# Designing an antibody Fv against a YHS domain-containing protein

The target is a YHS domain-containing protein from Burkholderiaceae.

Target sequence: MARNQRDTPPLKDGEYWATCKERSPMAAILNGHGAVFPQSRMTVRDGWAYFMRDGKEVWRCNARYAAFNFTIQDA

Starting Fv: VH: EVQLVESGGGVVQPGGSLRLSCAVSGFSISSHQMHWVRQAPGKGLDWVSLIHESGKIIYYADSVKGRFTISRDSSKNSLYLQMNSLRTEDTALYYCAKVINDGQRSGGRILDIWGQGTMVTVSS VL: DIQMTQSPSSLSASVGDRVTITCRASQSDFNILNWYQQKPGKAPKLLIYVIDDLASGVPSRFSGSGSGTDFTLTISSLQPEDFATYYCQQRSALSVTFGPGTKVDIK

Predicted complex (target, then binder):
Amino acid sequence: MARNQRDTPPLKDGEYWATCKERSPMAAILNGHGAVFPQSRMTVRDGWAYFMRDGKEVWRCNARYAAFNFTIQDA
Amino acid sequence: EVQLVESGGGVVQPGGSLRLSCAVSGFSISSHQMHWVRQAPGKGLDWVSLIHESGKIIYYADSVKGRFTISRDSSKNSLYLQMNSLRTEDTALYYCAKVINDGQRSGGRILDIWGQGTMVTVSS
Amino acid sequence: DIQMTQSPSSLSASVGDRVTITCRASQSDFNILNWYQQKPGKAPKLLIYVIDDLASGVPSRFSGSGSGTDFTLTISSLQPEDFATYYCQQRSALSVTFGPGTKVDIK
Repeated sequence: MARNQRDTPPLKDGEYWATCKERSPMAAILNGHGAVFPQSRMTVRDGWAYFMRDGKEVWRCNARYAAFNFTIQDA
Repeated sequence: EVQLVESGGGVVQPGGSLRLSCAVSGFSISSHQMHWVRQAPGKGLDWVSLIHESGKIIYYADSVKGRFTISRDSSKNSLYLQMNSLRTEDTALYYCAKVINDGQRSGGRILDIWGQGTMVTVSS
Repeated sequence: DIQMTQSPSSLSASVGDRVTITCRASQSDFNILNWYQQKPGKAPKLLIYVIDDLASGVPSRFSGSGSGTDFTLTISSLQPEDFATYYCQQRSALSVTFGPGTKVDIK
């Protein structure tokens, strides 16, 4: 209900590369994105984004947050 | 129930020192990034400092760098701000605030819970 | 060094009015903007985070939008309890910056 005026379209289920927008590991850590920095694979499923490195989940967030906070490319 | 209670404010002369405390209940202080924010009477919000949940990453606003020291004591579940070389422009209500933690490990520098503030007055 | 402006600096409005407050950042490296409400004698309260997400317990008449350097807070039908000062807040790489505030008064 509170989100009906979003500018960013929802991410579809699928596989992506997610790249941090922060330019340093320190900035990424302070924003809570340190596990993803500088980038990771990202699986979107059922409204969640799962960030993967070396076959392990290193972070997760809701998919809308990921769309705002990362540069997203199809894998 | 999450609660932050600041204390240690008072009246000091320029050049003096004060140590502010923020007693935390309802969560472990080592699990969240914590901030100090101040507000001069009749003025807006002015960010002062942060300490990352690791305890090892600390930043200050340029206006207080070198004079203020943020710290915490996990055994007392408390945050501190040591203020030295105080100036009249440091006069403000000082809040502590916690960063949101919604289980996503996201939300750095989104300040969801604030204390009531403790007043610091620097005047001669 | 992100500088923030808010417009207007103050406004007077009647109960039931639609109110729009804008926030502008000097740089657009990151699309996260939070809004806080502060009533006299009270601590700030998180209202909206990540541009358009409502904090818990915030009425649906509040909404946020924007991208890049330009962001808005909208109150669709102003209520008596909404008379307050509203602050935007953006985070840069290493610092936090608040906007100067917009005071919303009863007309």

All structures and binding effects here are computed estimates, and none has been tested experimentally.

## 1. H:I57V/L:F30Y/L:L54T

H: and L: mark the binder's heavy and light chains, each numbered sequentially; target residues have no prefix. H:I57 rests against M26 and I29, L:F30 against K21 and E22, and L:L54 has no consistent contact. Should the binder carry these replacements, its predicted affinity will fall, so the starting design remains the baseline.

The candidate cannot be placed reliably on the target. A shorter valine may cover M26 and I29 less well, but no replacement can be singled out.

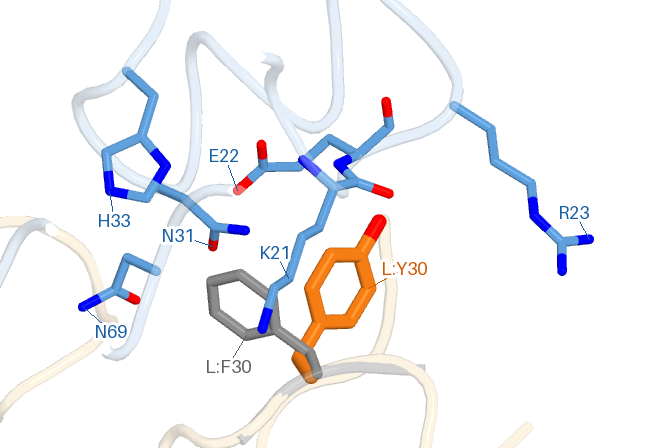
L:F30Y is overlaid on the earlier pose, with the old side chain gray, the new one orange, and target residues including K21 and E22 blue. In every panel, a dashed line is a polar contact in that particular model; the text follows the consensus of the predictions, so the two can differ.

## 2. H:R105Q/H:S106V

In CDR-H3, H:R105 lies against W59 and H:S106 against Y65. This form is predicted to perform better than the baseline and takes its place.

H:Q105 meets W48 instead, while H:V106 just brushes Y65. A neutral amide and a small hydrophobe may suit this aromatic patch, though their effects cannot be separated.

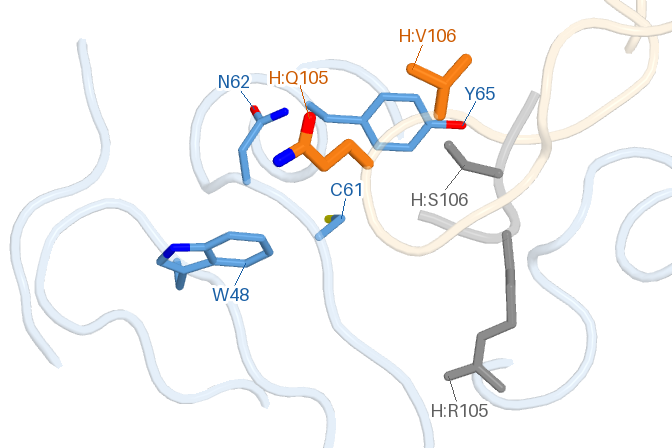
H:R105Q/H:S106V appears near W48 and Y65, with the old binder overlaid on the new pose.

## 3. L:F30E/L:L94F

L:F30 has no consistent contact in this baseline, while L:L94 in CDR-L3 covers M26 and A27. The pair is predicted to be detrimental to binding and is dropped.

L:E30 finds no partner, and L:F94 keeps the leucine's neighbors. The pose shifts, with L:D52 leaving F68 and, along with L:D53, engaging R6. The bulky ring may fit poorly against the helix.

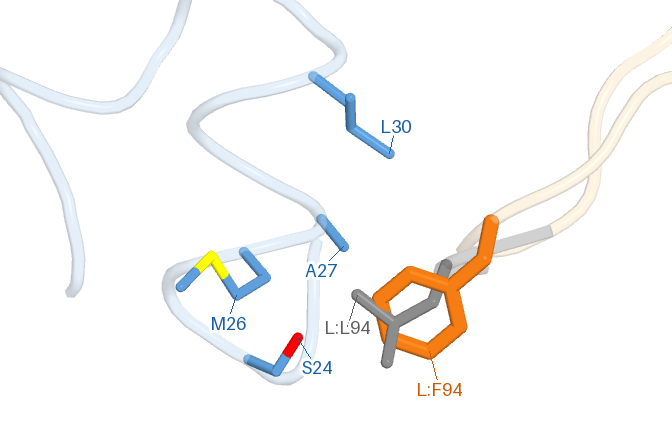
L:L94F is shown with S24, M26, A27 and L30.

## 4. H:R109I

H:R109 in CDR-H3 leans on L30 and hydrogen-bonds to target N31. Under H:R109I, modeled affinity hardly moves, and the baseline stays.

Isoleucine keeps the L30 contact but cannot make the hydrogen bond. In a shifted pose, L:V50 and L:D52 gain hydrogen bonds to Q5, while L:D52 loses R64 and F68. The gains and losses may roughly cancel.

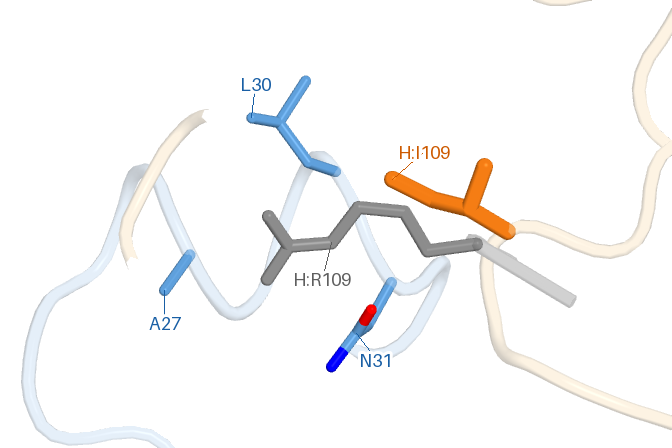
H:R109I is shown with A27, L30 and N31.

## 5. L:L94F

This time L:L94, over M26 and A27, changes alone. Should the binder carry L:L94F, its affinity is expected to fall, so leucine stays.

The ring reaches the same residues. H:I57 and L:I32 gain contacts, but H:R109 comes off L30, L:D52 leaves F68, and the L:D29 salt bridge to R23 breaks. Extra bulk here probably disturbs the fit elsewhere.

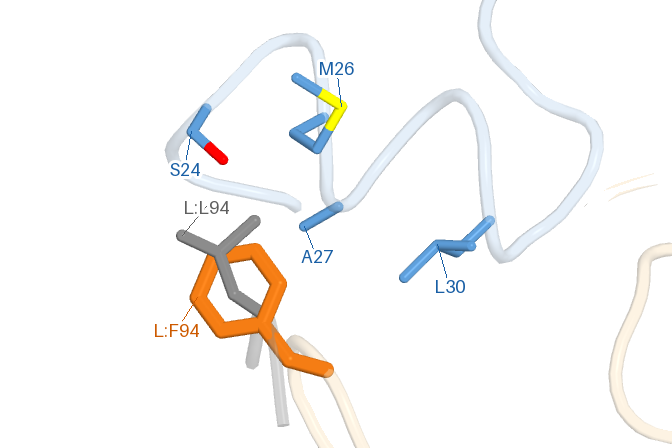
L:L94F appears beside M26, A27 and L30.

## 6. H:S28T/H:R109I/L:F30E

H:R109 contacts L30 and target N31, while H:S28 and L:F30 have no regular partners. Against the target, this form performs better than the baseline in the predictions, and all three replacements carry forward.

H:I109 keeps L30, H:T28 stays uninvolved, and L:E30 now hydrogen-bonds to target N31. Nearby, L:N31 gains F68 and L:R91 gains A27. The glutamate may replace the bond that arginine supplied, which would explain why H:R109I alone is neutral, but its contribution is not isolated.

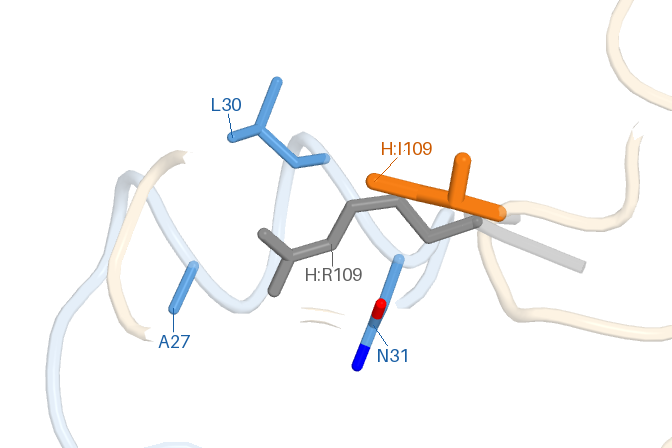
H:R109I appears beside A27, L30 and N31.

## 7. L:I32L/L:V50Q/L:R91M

L:I32 grazes target N31, H33, Y65 and N69, and L:V50 sits against Q5, Y65 and F68. L:R91 contacts A27 and hydrogen-bonds to target N31. This set is predicted to be strongly detrimental and is rejected.

No dependable pose emerges. Plausibly, methionine cannot replace arginine's hydrogen bond, and glutamine is too polar for valine's aromatic neighbors.

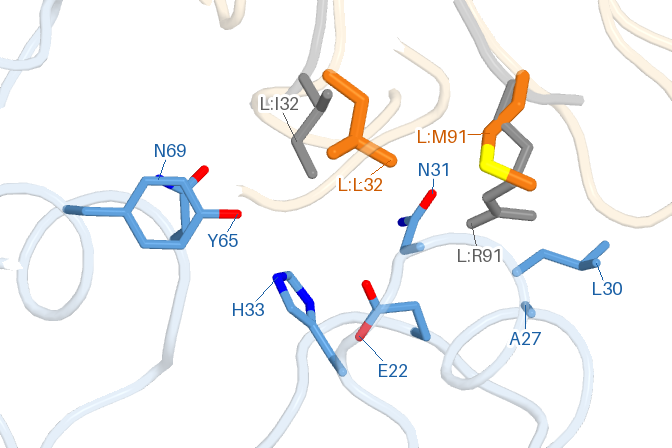
L:R91M/L:I32L is overlaid on the earlier pose near A27, N31, H33 and Y65.

## 8. L:N31D/L:D53N/L:R91Y

L:N31 touches F68 and hydrogen-bonds to its backbone. L:D53 bonds to Q5 and pairs with R64, while L:R91 engages A27 and target N31. Under these replacements, predicted affinity moves sharply downward, and the baseline stands.

The binding geometry is uncertain. Neutralizing L:D53 would remove a salt bridge, and tyrosine may not reproduce the reach of L:R91.

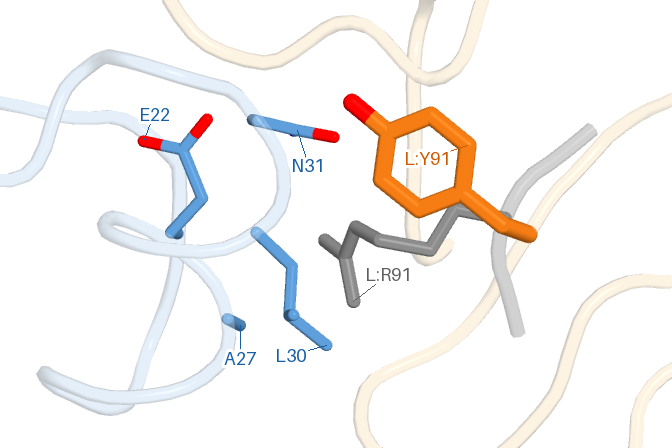
L:R91Y is overlaid on the earlier pose near E22, A27, L30 and N31.

## 9. L:R91V

Here only L:R91, the CDR-L3 partner of A27 and target N31, changes. Should the binder carry L:R91V, its computed affinity will fall steeply, so arginine stays.

Valine only skims target N31. CDR-L1 also loses polar links: L:D29 to R23, L:E30 to target N31, and L:N31 to the F68 backbone. The long hydrogen-bond donor seems to steady this region, consistent with candidates 7 and 8.

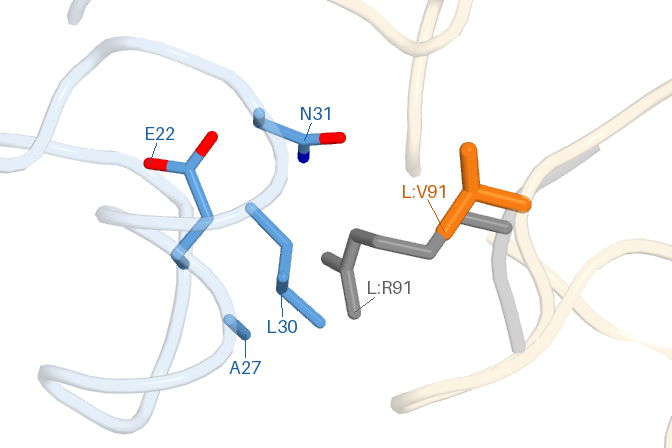
L:R91V is shown with E22, A27, L30 and N31.

## 10. H:H52P/H:G107Q/L:D53Q

H:H52 rests on I29, the H:G107 backbone hydrogen-bonds to Y65, and L:D53 holds Q5 and R64. This form is predicted to perform far worse than the baseline and is discarded.

Without a trustworthy pose, the cause is speculative. Proline could distort CDR-H2, a side chain at H:107 could crowd CDR-H3, and L:Q53 lacks the charge to pair with R64.

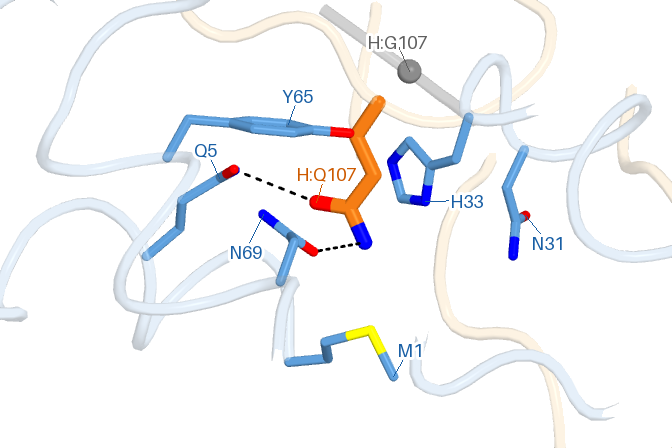
H:G107Q is shown with N31, H33, Y65 and N69.

## 11. H:Q105R/H:V106S/L:D29I

H:Q105 lightly contacts R60 and C61, H:V106 lies against Y65, and L:D29 forms a salt bridge with R23. The combination is predicted to be highly detrimental and is not kept.

Its pose is unresolved. Undoing candidate 2 probably contributes, but the charge facing R23 disappears at the same time.

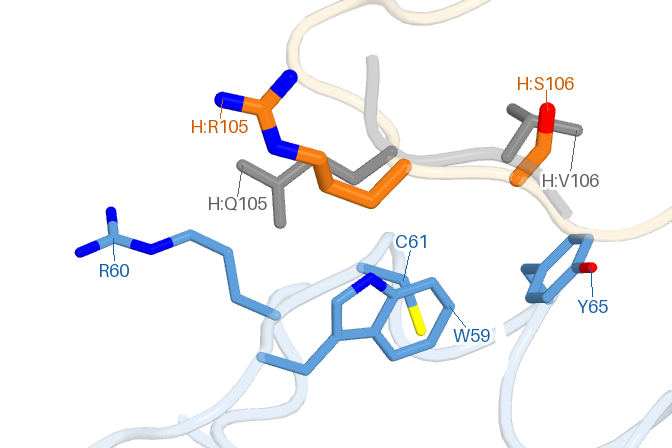
H:Q105R/H:V106S is shown with W59, R60, C61 and Y65.

## 12. L:A93D

L:A93 in CDR-L3 makes only glancing contact with A27. Under L:A93D, predicted affinity moves upward, and this becomes the baseline.

Aspartate merely brushes A27 and L30. Elsewhere, H:I57 gains I29 and L:N31 loses its hydrogen bond to F68. These contacts do not explain the gain; loop shape or longer-range electrostatics might.

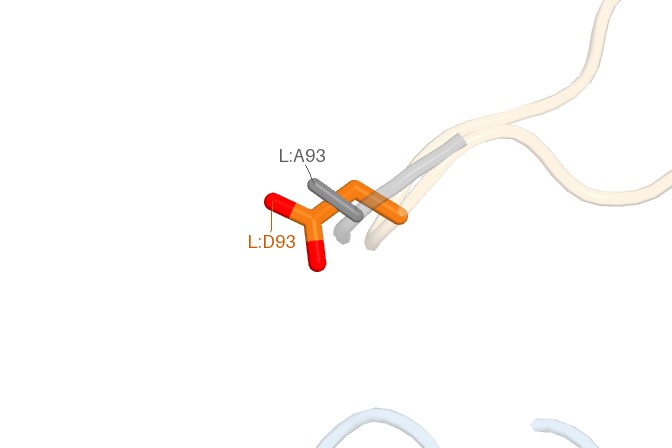
L:A93D is shown with no target residue close enough to draw.

## 13. H:V106Y/L:N31E

H:V106 sits against Y65 and L:N31 against F68. Should the binder carry this pair, its affinity is expected to fall sharply, so the baseline is unchanged.

The complex cannot be modeled with confidence. Both side chains grow, and either might crowd the helix bearing those aromatics.

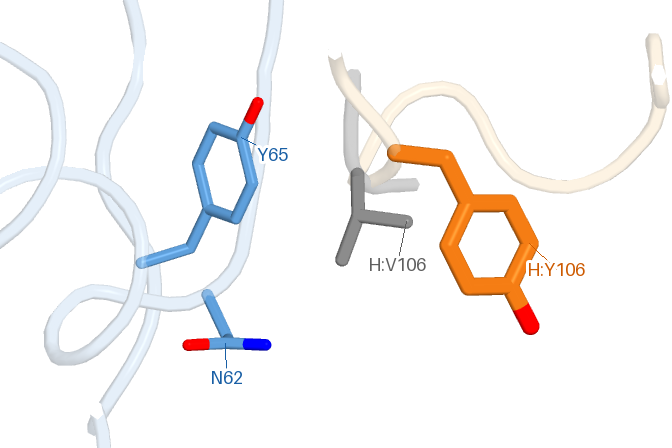
H:V106Y is shown with N62 and Y65.

## 14. H:H52A/L:D52E

H:H52 covers I29. L:D52 nestles against N4, Q5 and R6, hydrogen-bonding to Q5 and R6 and forming a salt bridge with the latter. In the predictions, this form performs far worse than the baseline and is dropped.

H:A52 loses I29. L:E52 keeps its bonds to the target backbone but loses the salt bridge and the Q5 side-chain bond, while L:V50 and L:D53 also shed contacts. Glutamate may be too long for this network, though uncovering I29 could matter as much.

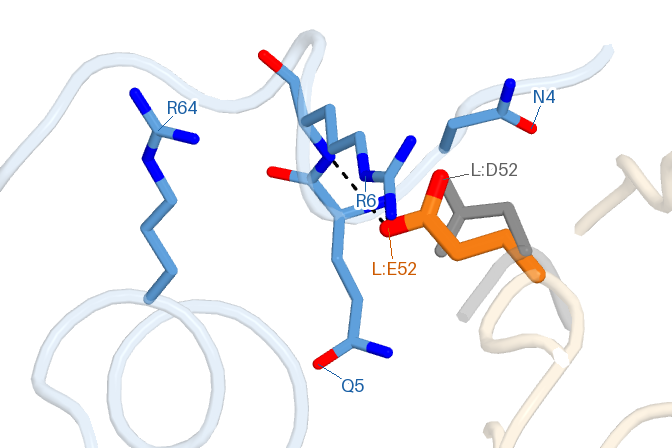
L:D52E is shown with N4, Q5, R6 and R64.

## 15. L:D93I

L:D93 lies just within reach of A27 and L30. Applied to this binder, L:D93I is predicted to be strongly detrimental, so aspartate stays.

Isoleucine grazes A27. Elsewhere, L:V50 loses F68, and the hydrogen bonds from L:D53 to Q5 and L:G66 to N4 vanish. With aspartate also ahead of alanine, a small acidic residue may help indirectly, perhaps by orienting the Fv.

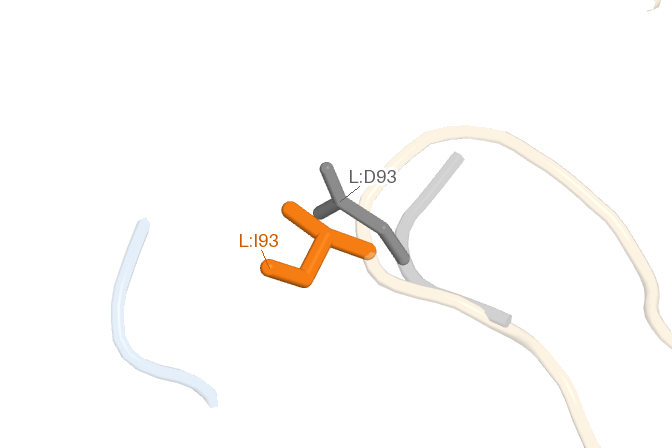
L:D93I appears with no target residue near enough to include.

## 16. H:I109T/L:D29M

H:I109 presses against L30, while L:D29 now only grazes R23. Under this pair, computed affinity moves far downward, and the baseline holds.

H:T109 makes faint contact with L30 and target N31, L:M29 has no stable partner, and L:R91 picks up L30. Weaker hydrophobic packing and the lost charge near R23 are both plausible causes.

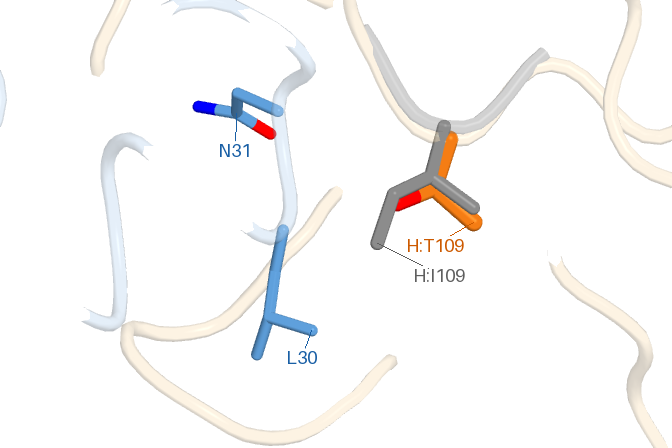
H:I109T is shown with L30 and N31.

## 17. H:Q105M/L:D29S/L:L94I

H:Q105 lies against W48 and R60, L:D29 skims R23, and L:L94 covers M26, A27 and L30. This form is predicted to perform far worse than the baseline and is rejected.

H:M105 moves to Y65, L:S29 has no consistent contact, and L:I94 keeps only L30. Despite gains at H:Y59 and L:I32, H:G107 loses its Y65 bond and H:I109 leaves L30. A rearranged CDR-H3 and poorer helix coverage may both contribute.

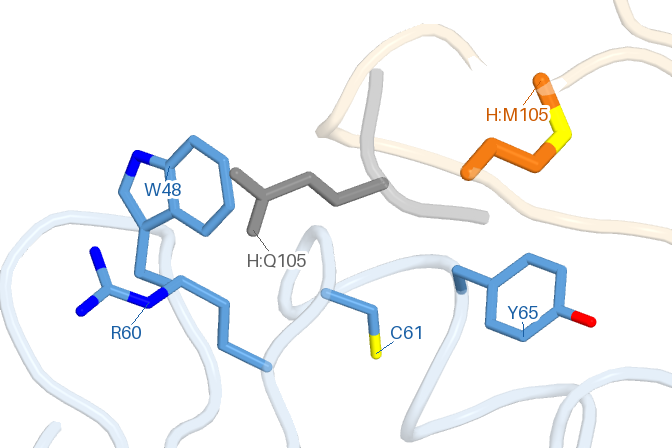
H:Q105M is shown with W48, R60, C61 and Y65.

## What this target wants from a binder

The best design is candidate 12, carrying H:S28T/H:R105Q/H:S106V/H:R109I/L:F30E/L:A93D. It is predicted to bind far better than the starting Fv, with a confidently modeled interface.

Final sequence: VH: EVQLVESGGGVVQPGGSLRLSCAVSGFTISSHQMHWVRQAPGKGLDWVSLIHESGKIIYYADSVKGRFTISRDSSKNSLYLQMNSLRTEDTALYYCAKVINDGQQVGGIILDIWGQGTMVTVSS VL: DIQMTQSPSSLSASVGDRVTITCRASQSDENILNWYQQKPGKAPKLLIYVIDDLASGVPSRFSGSGSGTDFTLTISSLQPEDFATYYCQQRSDLSVTFGPGTKVDIK

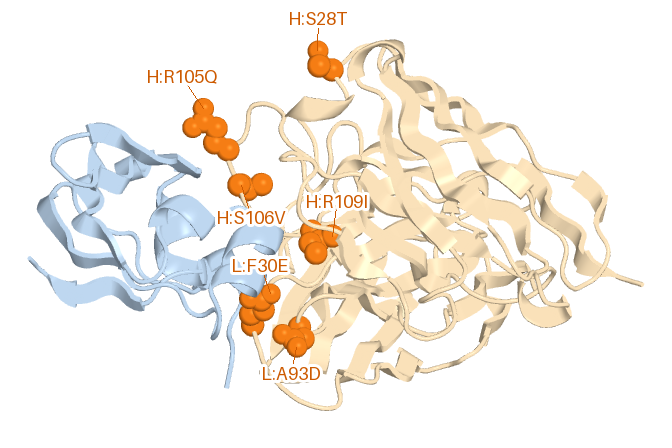
The final complex shows the target in pale blue, the binder in pale orange, and side chains changed from the start as orange spheres.

On the helix bearing M26, I29 and L30, the predictions favor largely nonpolar coverage from H:L50, H:H52, H:I57, H:Y59, H:I109 and L:L94, with H:Q33 bonding to the L30 backbone. Target N31 calls for hydrogen-bond partners, supplied by L:R91 and the H:G108 backbone.

Around Y65 and F68, they favor compact residues: H:V106, H:G107, L:N31, L:V50 and L:I51, with neutral H:Q105 against W48 and R60. Short acidic side chains suit the basic patch, where L:D52 pairs with R6, L:D53 pairs with R64, and both bond to Q5. Aspartate is also preferred at L:93, despite little direct contact.

The clearest predicted liabilities, each tested alone, are valine at L:91, isoleucine at L:93 and phenylalanine at L:94. Removing the charge at L:29 or L:53, lengthening L:D52, replacing H:H52, and enlarging H:V106 or H:G107 also look unfavorable, but that evidence comes only from combined replacements.